# Tuning a nanobody against a PaaI family thioesterase

The surface covered by this nanobody lay on a bacterial PaaI family thioesterase and consisted mainly of β-strands and a short, glycine-rich loop. It offered exposed backbone and a few hydrophobic side chains among charged ones.

Target sequence: MSQERVDSLNEFAREKHPGLVGVELLSCGPEEVTGRLDVRAELVAGTGFLWAPVVVTLADWLCAAGTPLHTPDGSSFTTIEFKSNFLGTVREGGAIFGRARPVHAGRTTQVWDVEVSDEGSGRTIALFRATQMILPPRS

Starting nanobody: QVQLVESGGALVQPGGSLRLSCAASGFTFKIYAMRWYRQAPGKEREWVAGMLVKNGATSYEDSVKGRFTISRDDARNTVYLQMNSLKPEDTAVYYCNVISPREYWGQGTQVTVSS

The predicted pose of the binder on its target:
Amino acid sequence: MSQERVDSLNEFAREKHPGLVGVELLSCGPEEVTGRLDVRAELVAGTGFLWAPVVVTLADWLCAAGTPLHTPDGSSFTTIEFKSNFLGTVREGGAIFGRARPVHAGRTTQVWDVEVSDEGSGRTIALFRATQMILPPRS
Amino acid sequence: QVQLVESGGALVQPGGSLRLSCAASGFTFKIYAMRWYRQAPGKEREWVAGMLVKNGATSYEDSVKGRFTISRDDARNTVYLQMNSLKPEDTAVYYCNVISPREYWGQGTQVTVSS
Repeated sequence: MSQERVDSLNEFAREKHPGLVGVELLSCGPEEVTGRLDVRAELVAGTGFLWAPVVVTLADWLCAAGTPLHTPDGSSFTTIEFKSNFLGTVREGGAIFGRARPVHAGRTTQVWDVEVSDEGSGRTIALFRATQMILPPRS
Repeated sequence: QVQLVESGGALVQPGGSLRLSCAASGFTFKIYAMRWYRQAPGKEREWVAGMLVKNGATSYEDSVKGRFTISRDDARNTVYLQMNSLKPEDTAVYYCNVISPREYWGQGTQVTVSS
């Protein structure tokens, strides 16, 4: 289940914003979703450091990948809130690693936490939280 | 089943050298990053060195920069830590860590630097 889902989601995303940015989903299970991204020249700000919204793109995609695993068949979801605290940075040539976990998986809402780190050192560079609203299927 | 096994830890005199090895087995997915951490008695585990597999980029904690070198052997699926000019403050249990696709830890190997 998990590897087939990972491959399918990476293929789906290839022509969408997460794939354009370069997000790679690595594992996808009900308790944890992981992903990564190489920090290439096009993703850094004028400072030479990774553009902060790129970190959000990785984190948000991981939450989106995991949300359906706690969502009833036929239901959909939409993100109604997220927040990110940036604690560090990564330069061109580095990489970032994200680890998303559900902290609440209810009938009408889910809350996901993501820790994003420098892949080389493991140093936390961002803490991210998103709230998903679960939408019932159309009959 | 994935497994990381560290080796090479020993008792050495100040100024001596050691090479630690970490053999990775059972990994069915690519390894994205390889790191070394250490934990001295009564202290938190701290990062020492890391390598990004794709481009070979390395990084080091300031106190070991210039003395330690991380490297790997793809054919043997093994990562190394060459430790030169060892000091008593380098005494710790050294842990191997990889990303593939989750984070995995080895069991550790003891390095003791003492007269």

All structures were computed, and each binding outcome reflects how a prediction rated the variant's interface, with nothing measured. Residues are numbered sequentially along each chain, not by an antibody scheme, and belong to the nanobody unless marked as the target's. Each step altered the baseline, the best design up to that point, and was compared with it.

## Step 1: A57P

A57, in CDR2, only grazed target G93. With proline there, the nanobody was a poorer predicted binder, and the change was dropped.

P57 made the same faint contact, but N55 lost its hydrogen bond to the backbone of target G93, and W47 switched its bond from target G120 to S121. Proline restricts the backbone and may have nudged CDR2 out of position.

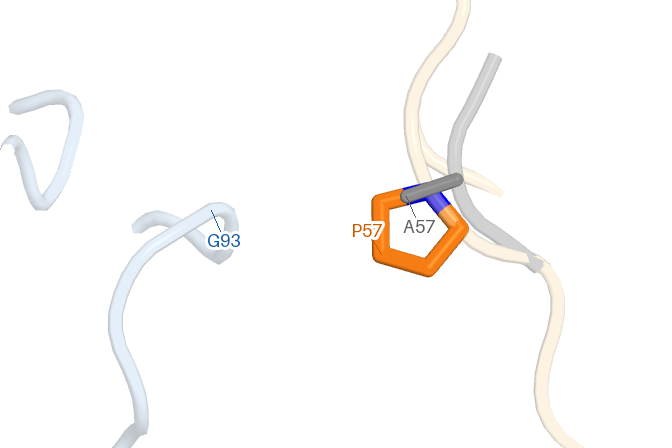
A57P beside target G93, with the old side chain gray, the new one orange and target residues blue. Only one of the repeated predictions is pictured each time, with dashes for its possible hydrogen bonds; the description keeps to bonds found in a majority of the models.

## Step 2: Y32W/L52F

Y32, in CDR1, rested against target L26 and R36, while L52, in CDR2, lay on target G94, A95 and E119. The variant came out far behind in the prediction and was discarded.

It could not be placed reliably on the target. Either larger ring might have crowded the interface.

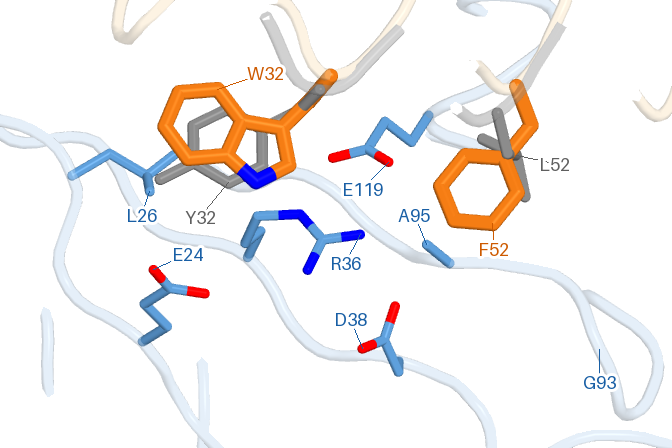
Y32W/L52F near target L26, R36, A95 and E119.

## Step 3: A33G/R102S

A33, in CDR1, touched target E119, and R102, in CDR3, formed a salt bridge with target E32. The predicted effect was strongly negative, so the baseline stood.

No trustworthy complex emerged. Removing a close-fitting methyl group, a charge pair or both could have been responsible.

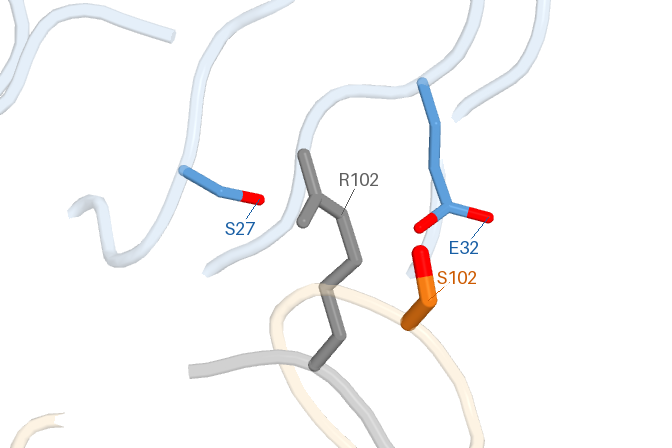
R102S near target S27 and E32.

## Step 4: A33M/N55S

A33 sat against target E119, and N55, in CDR2, hydrogen-bonded to the backbone of target G93. This pair was computed to be highly unfavorable and was set aside.

The model found no convincing binding mode. Methionine may have been too long for alanine's space, or serine too short to reach the target backbone.

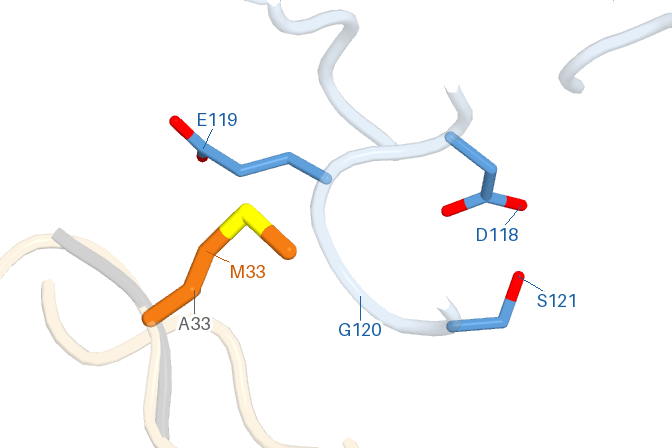
A33M, overlaid on the baseline's pose, beside target D118 to S121.

## Step 5: Y32N/A57L

Y32 spanned target L26 and R36, whereas A57 scarcely reached target G93. The result was a better predicted binder and became the baseline.

N32 kept only the contact with target R36, and L57 brushed target G93 and G94. Elsewhere, R35 met target G120, and S100 touched target F97 and hydrogen-bonded to target E119, although Y37 lost its bond to target S121. A smaller residue at 32 may have let the loops settle differently, but the two changes share the credit.

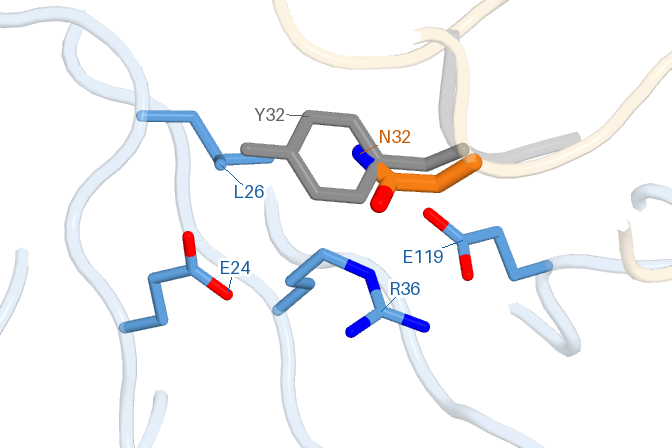
Y32N near target E24, L26, R36 and E119.

## Step 6: E103Q

E103, in CDR3, formed a salt bridge with target R99. Replacing it with glutamine left predicted binding essentially unchanged, and glutamate stayed.

Q103 held no lasting contact with the target. The bridge apparently contributed little, as is common for charge pairs exposed to water.

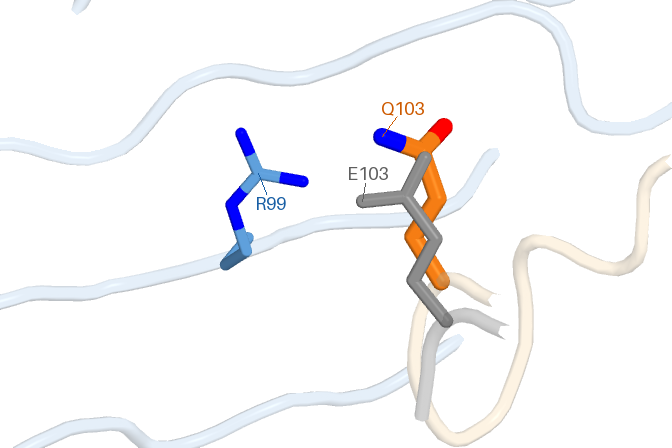
E103Q near target R99.

## Step 7: S59I/I99M

S59, in CDR2, skimmed target G120 and S121, and I99, in CDR3, leaned on target F97. The pair came out ahead in the prediction, and both changes were carried forward.

I59 now packed against target G120 and S121, while M99 stayed on target F97. S100 lost its contacts with target F97 and E119, and E103 lost its salt bridge. Isoleucine's fuller coverage of the target loop plausibly helped, though methionine may also have contributed.

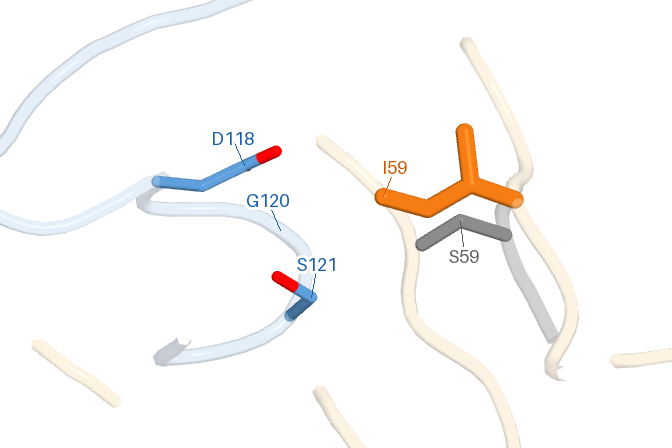
S59I beside target D118, G120 and S121.

## Step 8: N55L/R102L

N55 bonded to the backbone of target G93, and R102 paired with target E32. The double-leucine variant was a much poorer predicted binder and was rejected.

L55 lay against target G93 and L102 against target T34 and F97, but both polar links vanished, along with the backbone hydrogen bond from P101 to target T34. The new hydrophobic contacts probably could not replace those directional interactions.

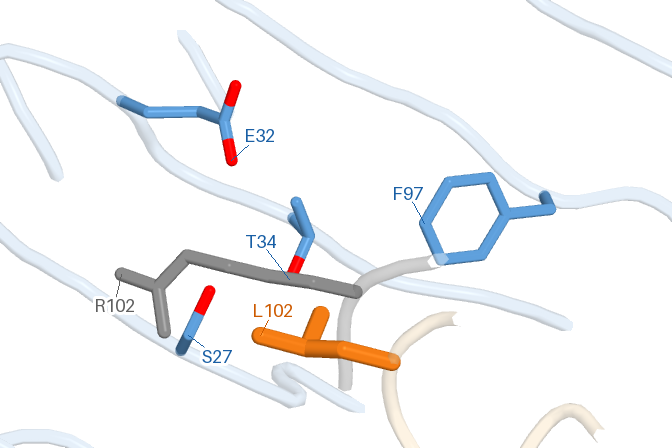
R102L near target S27, E32, T34 and F97.

## Step 9: L52A/E103Q

L52 covered target G94, A95 and E119, while E103 by now had no stable partner. The computed effect was sharply negative, and neither change was kept.

The variant had no dependable pose. Since E103Q alone had been neutral on an earlier baseline, the likelier cause was the gap left by trimming leucine to alanine.

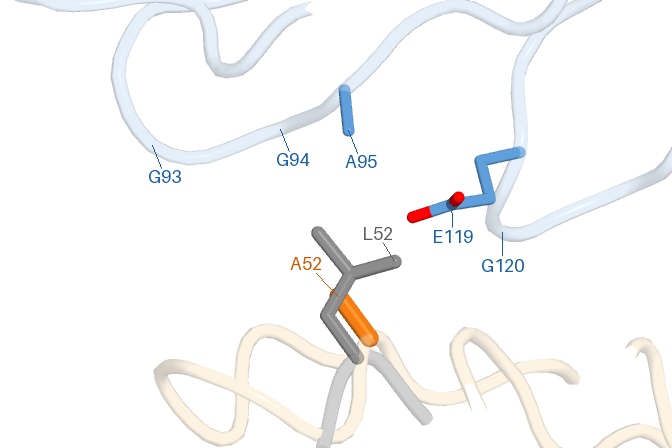
L52A near target G93 to A95, E119 and G120.

## Step 10: G50Y/S100Y

G50, in CDR2, only just reached target G120, and S100, in CDR3, made a glancing contact with target L26. The two tyrosines fell far behind in the prediction and were discarded.

The complex could not be modelled with confidence. A light contact need not mean spare room, and either ring may have collided with its surroundings.

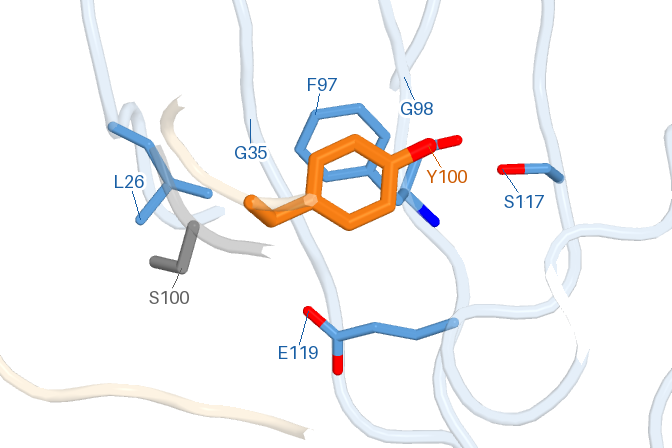
S100Y, overlaid on the baseline's pose, near target L26, F97 and E119.

## Step 11: N32Y/I59S

N32 touched target R36, and I59 covered target G120 and S121. Restoring both starting residues was computed to be unfavorable, so the baseline remained.

Y32 regained target L26, but S59 made no persistent contact, and W47 lost its hydrogen bond to target G120. This suggested that asparagine, isoleucine or both had contributed to the earlier gains.

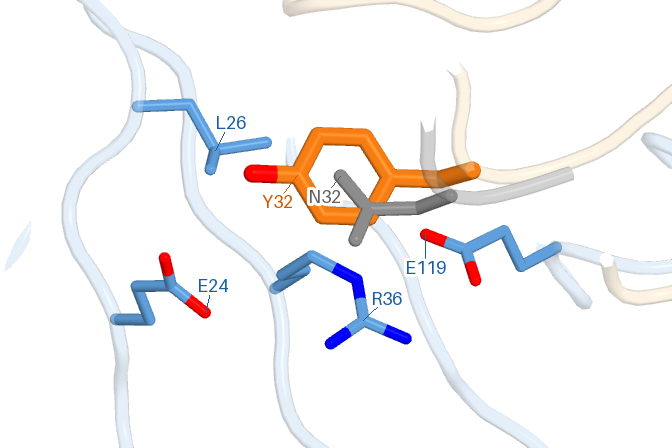
N32Y near target E24, L26, R36 and E119.

## Step 12: M99L

M99 rested on target F97. Leucine came out about level in the prediction, and methionine was retained.

L99 packed on the same ring, which seemed to accept either medium-sized hydrophobic partner.

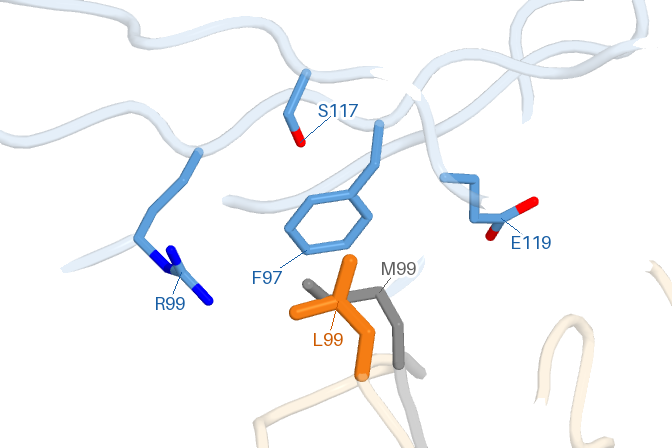
M99L near target F97, R99, S117 and E119.

## Step 13: P101I

P101, in CDR3, touched target L26 and hydrogen-bonded through its backbone to target T34. The predicted effect of isoleucine was positive, and it joined the baseline.

I101 preserved both interactions and also reached target S27, while K30 in CDR1 gained a salt bridge with target E24. The branched side chain probably covered this stretch of strand more fully without disturbing the backbone bond.

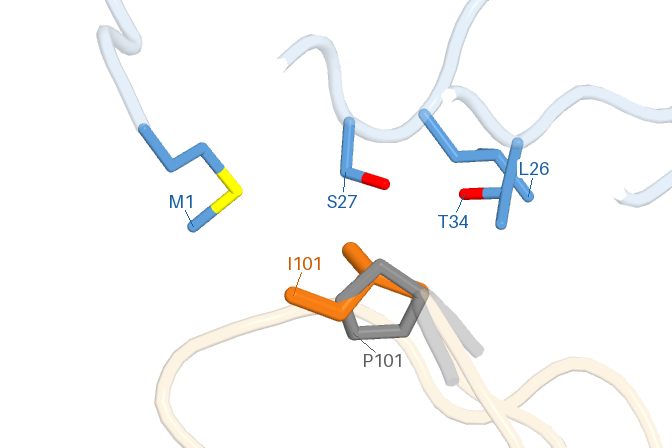
P101I near target M1, L26, S27 and T34.

## Step 14: K54D/L57W

K54, in CDR2, formed a salt bridge with target D38, and L57 lightly touched target G93 and G94. The variant was a far poorer predicted binder and went no further.

No reliable pose was found. Aspartate would have faced a like charge, and tryptophan may have been too bulky, but their effects could not be separated.

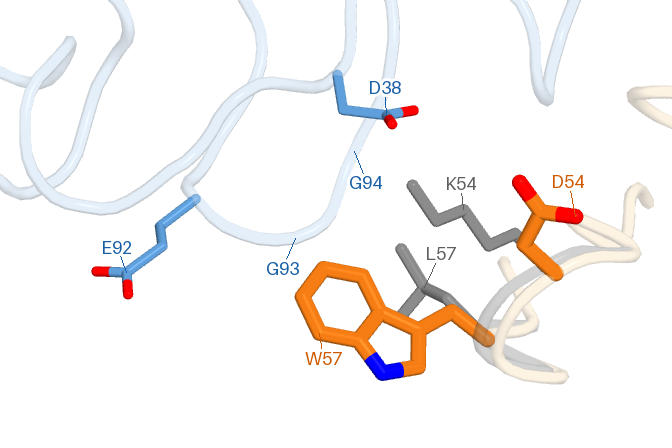
K54D/L57W, overlaid on the baseline's pose, near target D38, E92, G93 and G94.

## Step 15: N32I/I101V

N32 contacted target R36, while I101 lay across target L26 and S27 and bonded to target T34. The pair was computed to be very unfavorable, leaving the baseline in place.

I32 touched target R36 and E119, V101 no longer reached target S27, and L52 lost target A95. Placing a nonpolar group against two charged residues may have been costly, but these modest contact shifts did not fully explain so large a drop.

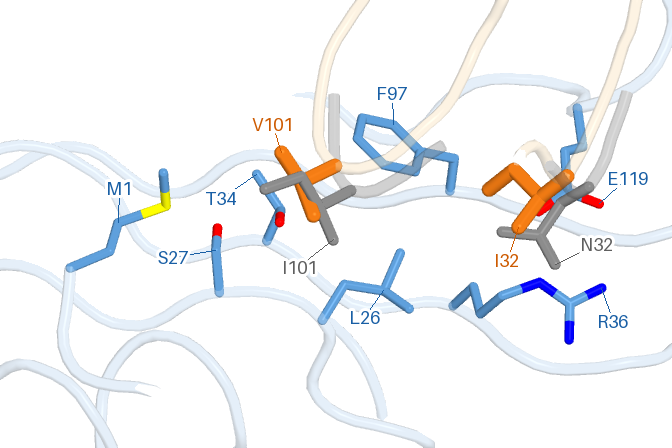
N32I/I101V near target L26, S27, T34, R36 and E119.

## Step 16: N32Y/I101P

N32 sat against target R36, and I101 against target L26 and S27. Returning both to their starting residues came out behind in the prediction and was not adopted.

Y32 again reached target L26, and R35 picked up target G120 and S121. However, P101 missed target S27, and K30 lost its salt bridge with target E24. This mirrored step 13, so proline likely explained at least part of the loss.

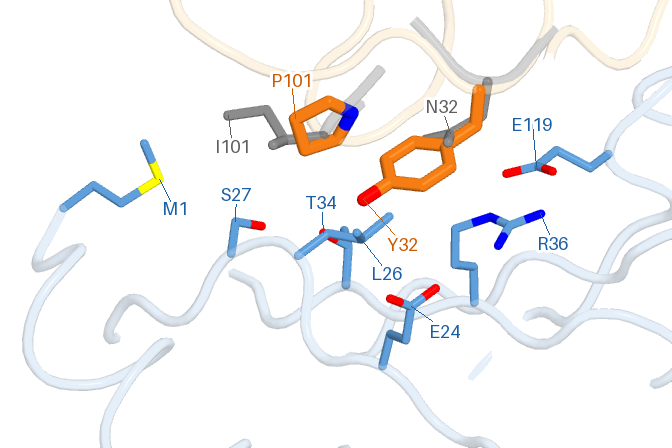
N32Y/I101P near target E24, L26, S27, T34 and R36.

## The resulting design

The best design came from step 13 and carried Y32N/A57L/S59I/I99M/P101I. It was a far better predicted binder than the start, with a confidently modelled interface.

Final nanobody: QVQLVESGGALVQPGGSLRLSCAASGFTFKINAMRWYRQAPGKEREWVAGMLVKNGLTIYEDSVKGRFTISRDDARNTVYLQMNSLKPEDTAVYYCNVMSIREYWGQGTQVTVSS

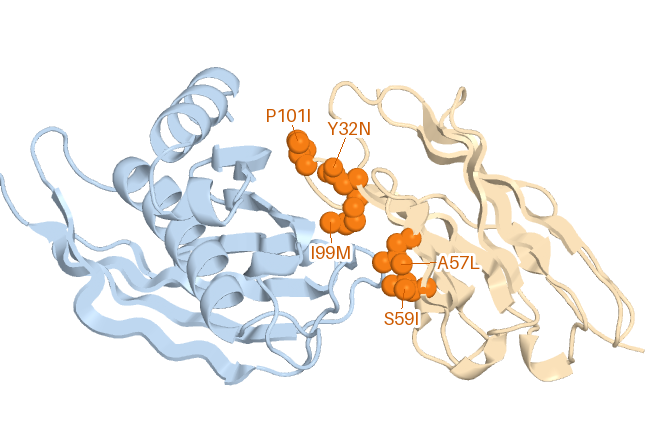
The final complex, with the target pale blue, the nanobody pale orange and side chains that differ from the start as orange spheres.

## What the predictions favor for this target

The predictions favored medium-sized hydrophobic side chains on the target's strands and loop: isoleucine at 101 over target L26 and S27, methionine or leucine at 99 against target F97, leucine at 52 over target G94 and A95, and isoleucine at 59 on target G120 and S121. Of these, only I101 improved the prediction in isolation. Small, polar asparagine at 32 and leucine at 57 were favored as a pair.

Hydrogen bonds framed this packing in the final model. R35, W47 and Y37 bound the backbone of target E119, G120 and S121, respectively, N55 bound that of target G93, and the backbone of I101 bonded to target T34. K30 and K54 complemented the acidic target E24 and D38, whereas the charge at 103 appeared dispensable.

The predictions argued against proline at 57 and preferred isoleucine to proline at 101. More tentatively, because the changes came in pairs, they discouraged new aromatic bulk at 32, 50, 52, 57 or 100, shrinking L52, resizing A33, reversing the charge of K54, and giving up the polar contacts of N55 and R102.